# Reading the interface between a nanobody and YgiN

Target, the bacterial quinol monooxygenase YgiN: MGRVVIACYAPRAGREEELHHLAREHVPRLRAEGLVTGREPIISVATDGTVVEVFEWVSEAAIAAAHESAAVRAMWDEFERVSTYVPIGSLTEAARLFSEFAPLPSVSATPPPGHE

Starting binder, a 126-residue nanobody: QVQLVESGGGSVQAGGSLRLSCAASGNISSNFVIGWFRQAPGKEREGVAALVLSTGDTYYADSVKGRFTVSLDNAKNTVYLQMNSLKPEDTALYYCAAAHAGGGLGYLDPRYYSYWGQGTQVTVSA

Modelled complex:
Amino acid sequence: MGRVVIACYAPRAGREEELHHLAREHVPRLRAEGLVTGREPIISVATDGTVVEVFEWVSEAAIAAAHESAAVRAMWDEFERVSTYVPIGSLTEAARLFSEFAPLPSVSATPPPGHE
Amino acid sequence: QVQLVESGGGSVQAGGSLRLSCAASGNISSNFVIGWFRQAPGKEREGVAALVLSTGDTYYADSVKGRFTVSLDNAKNTVYLQMNSLKPEDTALYYCAAAHAGGGLGYLDPRYYSYWGQGTQVTVSA
């Protein structure tokens, strides 16, 4: 049975763009290890800059396997350098009847014109 | 590498108290969870309590809620398990364990923990 989680990453000062990059790579890197379903994550940003990601593990056993994967542990180390985990309940948005967040900005929304 | 060393086990009569200590060293960070587990003879290892280092959030098994308290001394990198109102059913080998919080759930599930101490015995006499 799949497990849907909400993960919240508060960026360390000055590391917001690094965190955004890691967040976009998170599910693809887990998928390469066979640990998540084919469901695309929803990645958003709270008003205080916290990144909010909703994604789906294949199973509880997949979560356990993630803790033994060198690739996943290395990825978690990358997140550690740029962010800390916070609970969704700490966000102002979570206290409202509907929690609203901005989408994570797309890297392709305004591609650099000079190279392409 | 994370190293964990438990201490504080011993024998006590029912109704008594003990405080277990888990000294953590190595590459441990605020994005780790520290858990206490126990295993009685002939039983499966079970989660007792957990502390999320980044938030201070705590989780307890129903069987110990209200009697046990987990806490952190940041200056000593030490997590404590205060065990009050002990019962003979609490007799077990107690383990400290550590996991990266990256999985997002299952903090009382031993399958999510990668680093384990050697254990400290708690014996509660009737």

All structures and binding effects described here came from computation, not experiment. Residues are numbered sequentially along each chain, not by an antibody scheme.

The site took in a target strand around Thr84 and Tyr85 and helical surfaces bearing Ile63, Ala64, His67, Trp76 and Glu80. The nanobody's CDR1 loop met Glu80 and the strand, CDR2 reached Pro87, and CDR3 stretched from Tyr85 and Trp76 across to Ile63, Ala64 and His67. Each round mutated the best design so far, called the parent, and was compared with it.

## Round 1: S54E and A99L

The binder's Ser54, in CDR2, only grazed target Tyr85, while its Ala99, in CDR3, had no lasting contact. With glutamate and leucine in their places, predicted binding was weaker, and the parent was kept.

The variant could not be placed reliably on the target. Added charge near the strand or added bulk within CDR3 may have been responsible, but the two could not be separated.

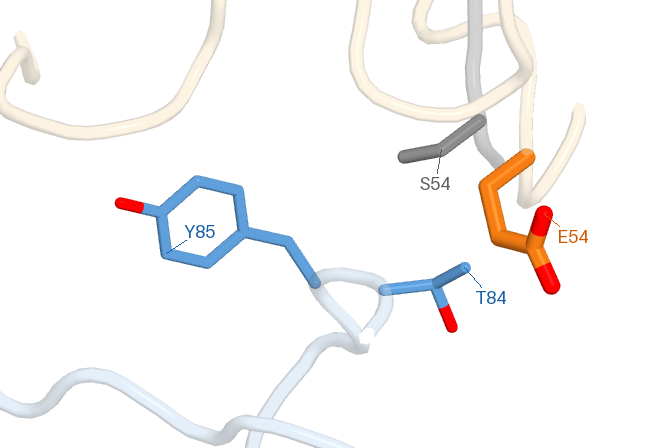
S54E near target Thr84 and Tyr85, with the old side chain in gray, the new one in orange and target residues in blue. Throughout, dashed lines are the polar contacts of just the one model drawn; the description keeps to bonds found in a majority of the models.

## Round 2: G102E and G103T

Both mutations replaced CDR3 glycines. Gly102 brushed the target's Trp57, Trp76 and Tyr85, and Gly103 hydrogen-bonded through its backbone to Trp57. The pair was predicted to impair binding and was dropped.

No convincing complex emerged. Glycine fits tight spaces and allows backbone angles that other residues resist, and either property could have mattered at either position.

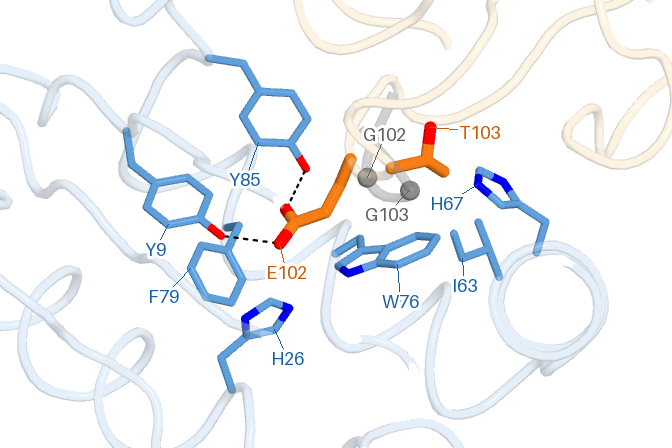
G102E and G103T among target residues including Ile63, His67, Trp76 and Tyr85.

## Round 3: N31T

In CDR1, Asn31 hydrogen-bonded to target Glu80 and the backbone of Tyr85, and lay against both of them and Thr84. Threonine here made a much poorer predicted binder, so asparagine stayed.

The binding geometry became uncertain. An asparagine amide can donate and accept hydrogen bonds at once, and the shorter, branched threonine probably could not bridge helix and strand in the same way.

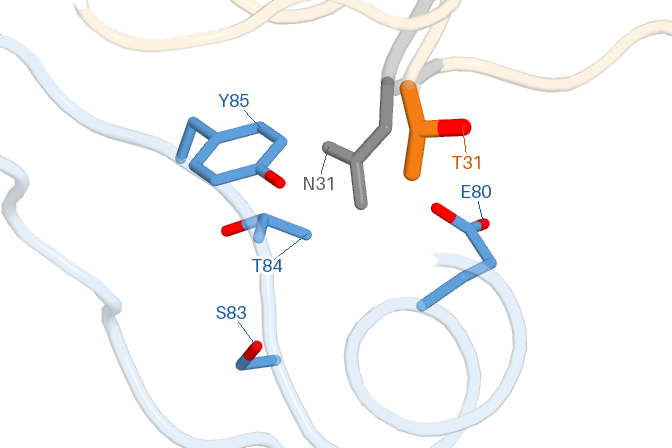
N31T laid onto the parent's pose, beside target Glu80, Ser83, Thr84 and Tyr85.

## Round 4: S29G and N31Y

The binder's Ser29 and Asn31 both hydrogen-bonded to target Glu80, with Asn31 also engaging the strand. Replacing them with glycine and tyrosine was expected to reduce affinity sharply, and the variant was discarded.

Again there was no trustworthy pose. Round 3 suggested that losing the amide at 31 could have been enough, though removing the serine hydroxyl may have contributed.

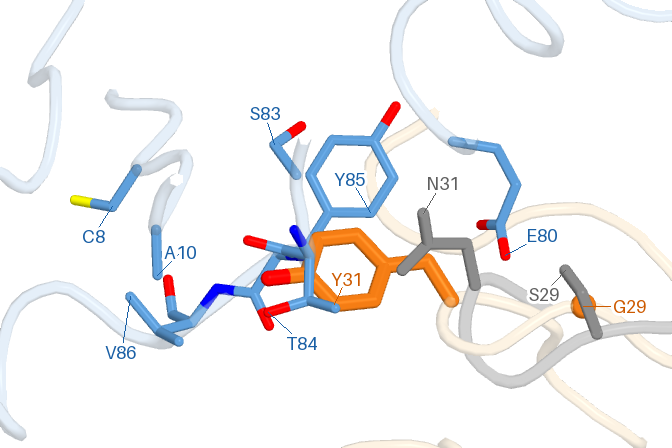
N31Y and S29G laid onto the parent's pose, near target residues including Glu80, Thr84 and Tyr85.

## Round 5: S30D and Y107D

Ser30 in CDR1 made only glancing contact with target Thr84, and Tyr107 in CDR3 had no regular partner on the target. With aspartate at both positions, predicted binding was stronger, and this design became the parent.

Neither aspartate formed a steady contact, so the contacts did not explain the gain. Longer-range electrostatics or altered loop shape were possibilities, and neither mutation could be credited alone.

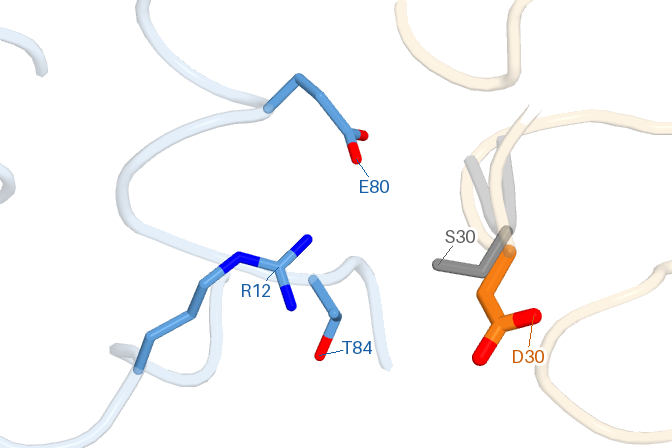
S30D with target Arg12, Glu80 and Thr84.

## Round 6: G102M and S114I

The binder's Gly102 skimmed the target's aromatic cluster of Trp57, Trp76 and Tyr85. Farther along CDR3, Ser114 hydrogen-bonded to the backbone of target His67. Methionine and isoleucine together were predicted to impair binding severely and were not retained.

The complex was too uncertain to read. Methionine often suits aromatic surroundings but may have lacked room here, while isoleucine had no hydroxyl to take over the serine's bond.

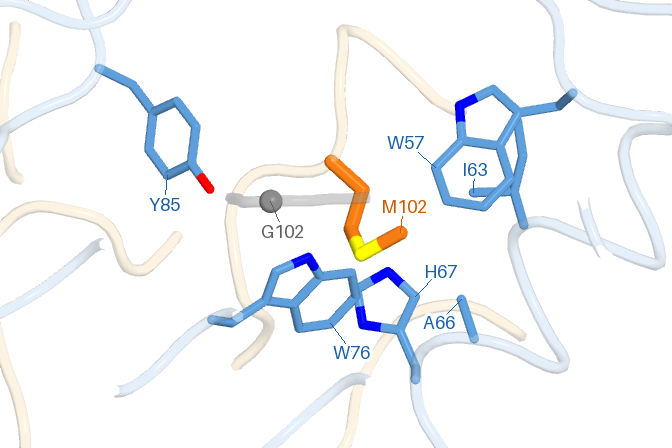
G102M laid onto the parent's pose, among target residues including Trp57, His67, Trp76 and Tyr85.

## Round 7: S114D

This time the binder's Ser114, with its bond to the target's His67 backbone, was changed alone. The aspartate variant was a poorer predicted binder, leaving the parent in place.

Asp114 rested against His67, hydrogen-bonded to it and formed a salt bridge with target Arg73. These attractive-looking contacts did not account for the loss. Charged groups pay to shed water, so a salt bridge need not bring a net benefit.

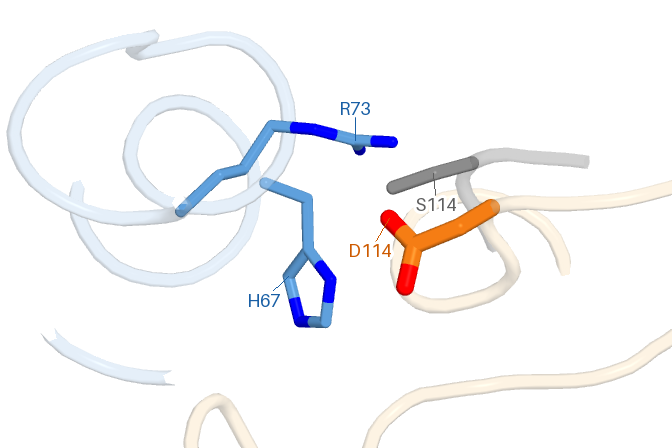
S114D beside target His67 and Arg73.

## Round 8: R111K and S114D

Arg111 in CDR3 leaned on target Ala64, and the binder's Ser114 still bonded to the target's His67 backbone. Combining lysine at 111 with aspartate at 114 was expected to reduce affinity, and neither was kept.

Lys111 preserved the Ala64 contact, and Asp114 again engaged His67 and Arg73, but the binder's Tyr112 no longer packed against His67. Since S114D had already lowered predicted affinity by itself, the lysine's share was unclear.

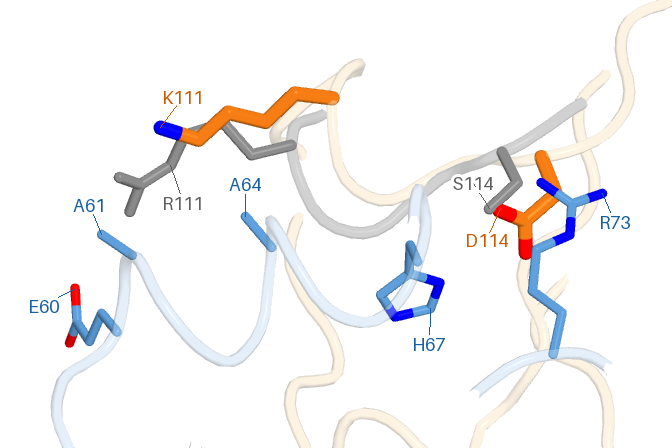
R111K and S114D with target Glu60, Ala61, Ala64, His67 and Arg73.

## Round 9: S54D and R111K

The binder's Ser54 lay just within reach of target Tyr85, while its Arg111 rested on target Ala64. Predicted binding of the double mutant was far weaker, so the parent stood.

No dependable pose was found. Lys111 had been compatible with a defined complex in round 8, and both variants with an acid at 54 had lacked one. That cast suspicion on Asp54, although it was never tested alone.

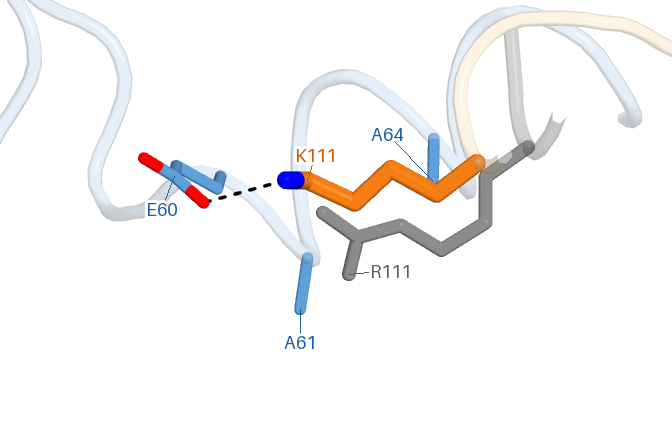
R111K near target Glu60, Ala61 and Ala64.

## Round 10: G102S

Here only a small hydroxymethyl group was added to the binder's Gly102, beside target Trp57, Trp76 and Tyr85. It was predicted to impair binding greatly, and glycine was retained.

This variant also lacked a reliable pose, and it isolated the position. Serine, glutamate and methionine differ widely, yet each had accompanied a loss. The simplest inference was that the loop needed glycine's tiny size or backbone freedom.

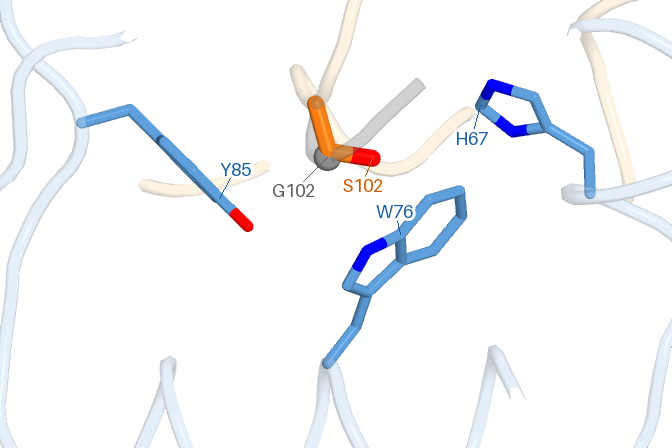
G102S with target His67, Trp76 and Tyr85.

## Round 11: S29Y

Ser29 in CDR1 offered a hydrogen bond to target Glu80. Exchanging it for tyrosine was expected to enhance affinity greatly, and the variant became the new parent.

Tyr29 lay across Asp77 and Glu80 on the target helix and hydrogen-bonded to Asp77. The binder's Asp30 now formed a salt bridge with target Arg12 and a backbone hydrogen bond to Glu80, though it also sat near Glu80's like charge. Binder Thr55 lost its packing with target Pro87, as did binder Tyr112 with target His67. The ring probably covered more of the helix and reseated CDR1, outweighing those costs.

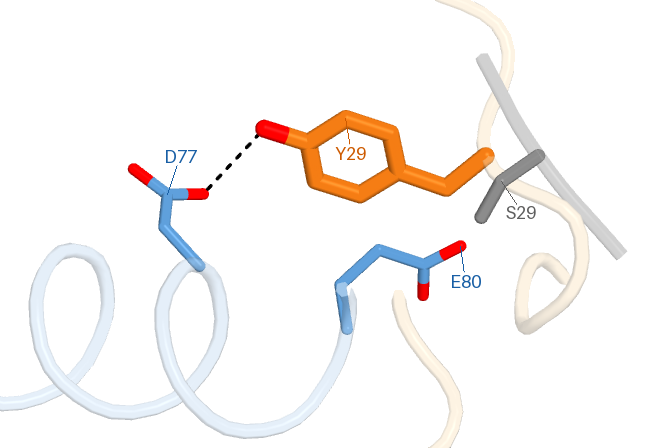
S29Y beside target Asp77 and Glu80.

## Round 12: Y29N and Y112N

Two binder tyrosines became asparagines. Tyr29 covered target Asp77 and Glu80 and bonded to Asp77, while Tyr112 in CDR3 sat against target Ile63 and Ala64, its backbone bonding to His67. The result was a far poorer predicted binder and was set aside.

Asn29 scarcely reached Glu80, and the binder's Asp30 lost its links to Arg12 and Glu80. Asn112 kept the backbone bond and touched His67, but traded the nonpolar packing for a hydrogen bond to the Ala64 backbone. Binder Ser114 gained a bond to target Arg73. The new polar contacts apparently could not make up for the missing rings.

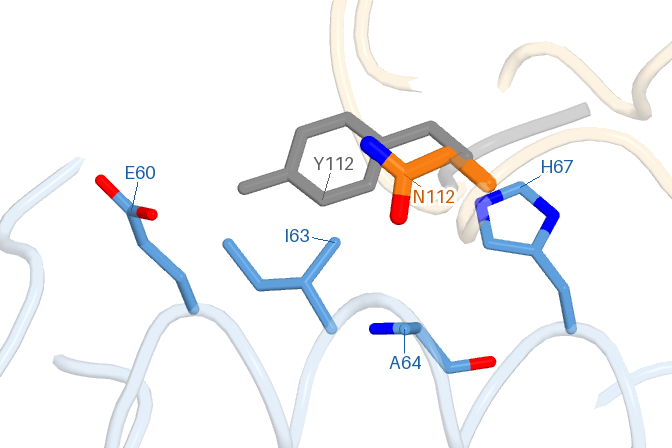
Y112N with target Glu60, Ile63, Ala64 and His67.

## Round 13: Y29W and S54N

The binder's Tyr29 combined packing along the target helix with its bond to Asp77, and its Ser54 lightly touched target Thr84 and Tyr85. With tryptophan and asparagine substituted, predicted binding was much weaker, and the parent remained.

Trp29 still covered Asp77 and Glu80 but made no hydrogen bond, whereas Asn54 gained one to the Tyr85 backbone. Bonds from binder His100 to target Glu80 and from binder Tyr115 to target Arg73 disappeared, as did a close approach of like charges between binder Asp109 and target Glu60. Tyrosine's hydroxyl may have mattered, but Asn54 could also have shifted the fit.

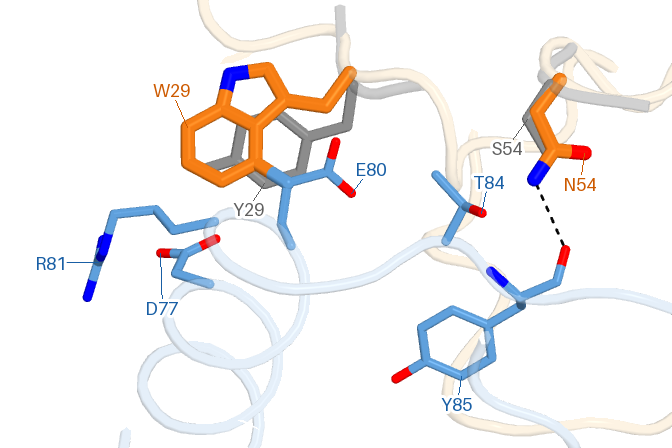
Y29W and S54N with target Asp77, Glu80, Arg81, Thr84 and Tyr85.

## Round 14: S114D

In the current parent, which carried Tyr29, the binder's Ser114 only brushed target His67 and Arg73. Aspartate left predicted binding essentially unchanged and was not adopted.

Asp114 made the same contacts as in round 7, and the binder's Asn31 gained a backbone bond to target Glu80. The serine no longer had a bond to the His67 backbone to give up, which may explain why the same mutation cost less here.

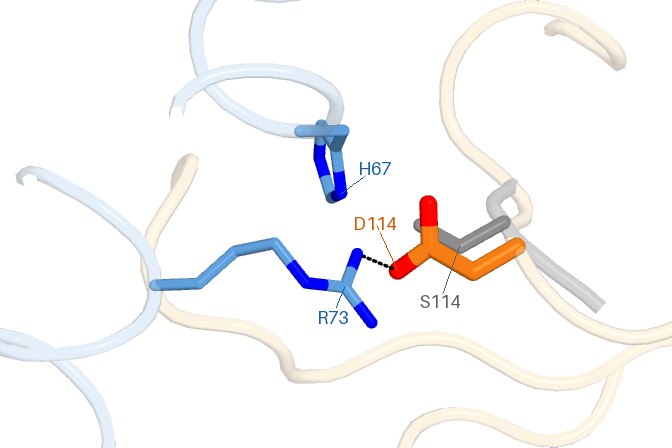
S114D next to target His67 and Arg73.

## Round 15: H100Y and S114D

His100 in CDR3 contacted target Trp76 and Tyr85 and hydrogen-bonded to Glu80, while the binder's Ser114 remained at the fringe of target His67 and Arg73. Tyrosine and aspartate together were predicted to improve binding, and both were carried forward.

Tyr100 nestled against Arg73 and Trp76 and hydrogen-bonded to Asp77, while Asp114 bonded to His67 and paired with Arg73. Elsewhere in the binder, Ser54 bonded to the target's Tyr85 backbone, Tyr112 regained its His67 packing, and Asn31 exchanged packing against Glu80 for a backbone bond to it. Because S114D alone had been neutral in this parent, the gain probably came from Tyr100 or from its cooperation with Asp114.

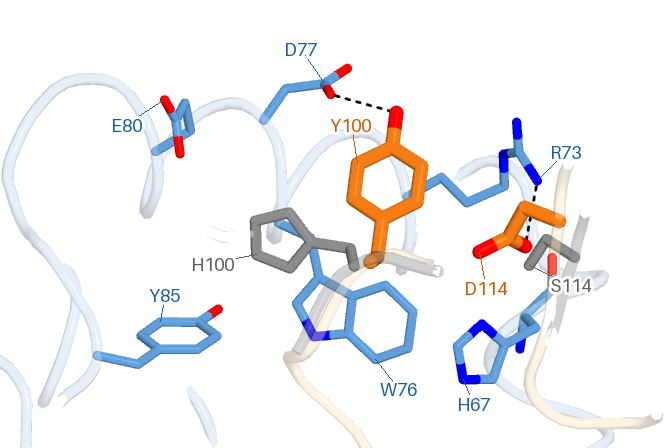
H100Y and S114D with target His67, Arg73, Trp76, Asp77, Glu80 and Tyr85.

## The resulting design

The best design overall came from round 15 and carried S29Y, S30D, H100Y, Y107D and S114D. Its interface was modelled with confidence, and its predicted binding was far stronger than that of the starting nanobody.

Final sequence: QVQLVESGGGSVQAGGSLRLSCAASGNIYDNFVIGWFRQAPGKEREGVAALVLSTGDTYYADSVKGRFTVSLDNAKNTVYLQMNSLKPEDTALYYCAAAYAGGGLGDLDPRYYDYWGQGTQVTVSA

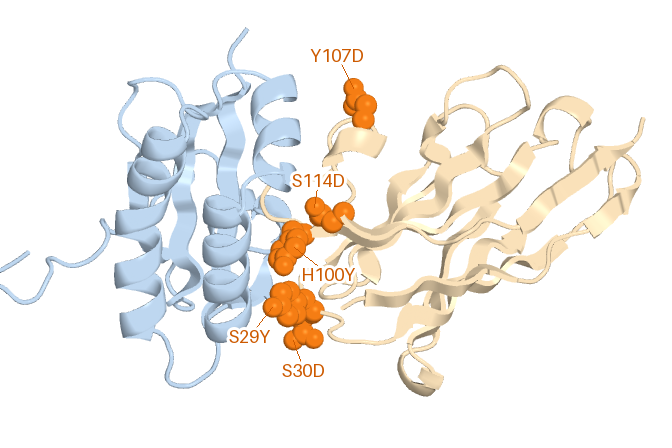
The whole final complex, with the target in pale blue, the binder in pale orange and side chains that differ from the start as orange spheres.

## What this target wants from a binder

The predictions favored tyrosines at binder positions 29 and 100, each laying a ring along the target's Arg73 to Glu80 helix and hydrogen-bonding to Asp77. They also favored asparagine at 31, linking target Glu80 to the strand backbone, and glycine at 102, beside the aromatic cluster. Tyr112 supplied a broad surface for target Ile63, Ala64 and His67, though it was never changed alone.

Binder aspartates at 30 and 114 complemented target Arg12 and Arg73, with weaker evidence of benefit. Asp30 arrived together with Asp107, and Asp114 alone was neutral or harmful depending on the parent.

The predictions argued most clearly against replacing the binder's Asn31 or giving position 102 a side chain. On the evidence of paired mutations, they also favored keeping Gly103, Arg111 and a small serine at 54, and avoiding asparagine or tryptophan at 29. New hydrogen bonds and salt bridges did not by themselves ensure stronger predicted binding. The clearest gain came from a side chain that both covered the target's surface and reached a polar partner.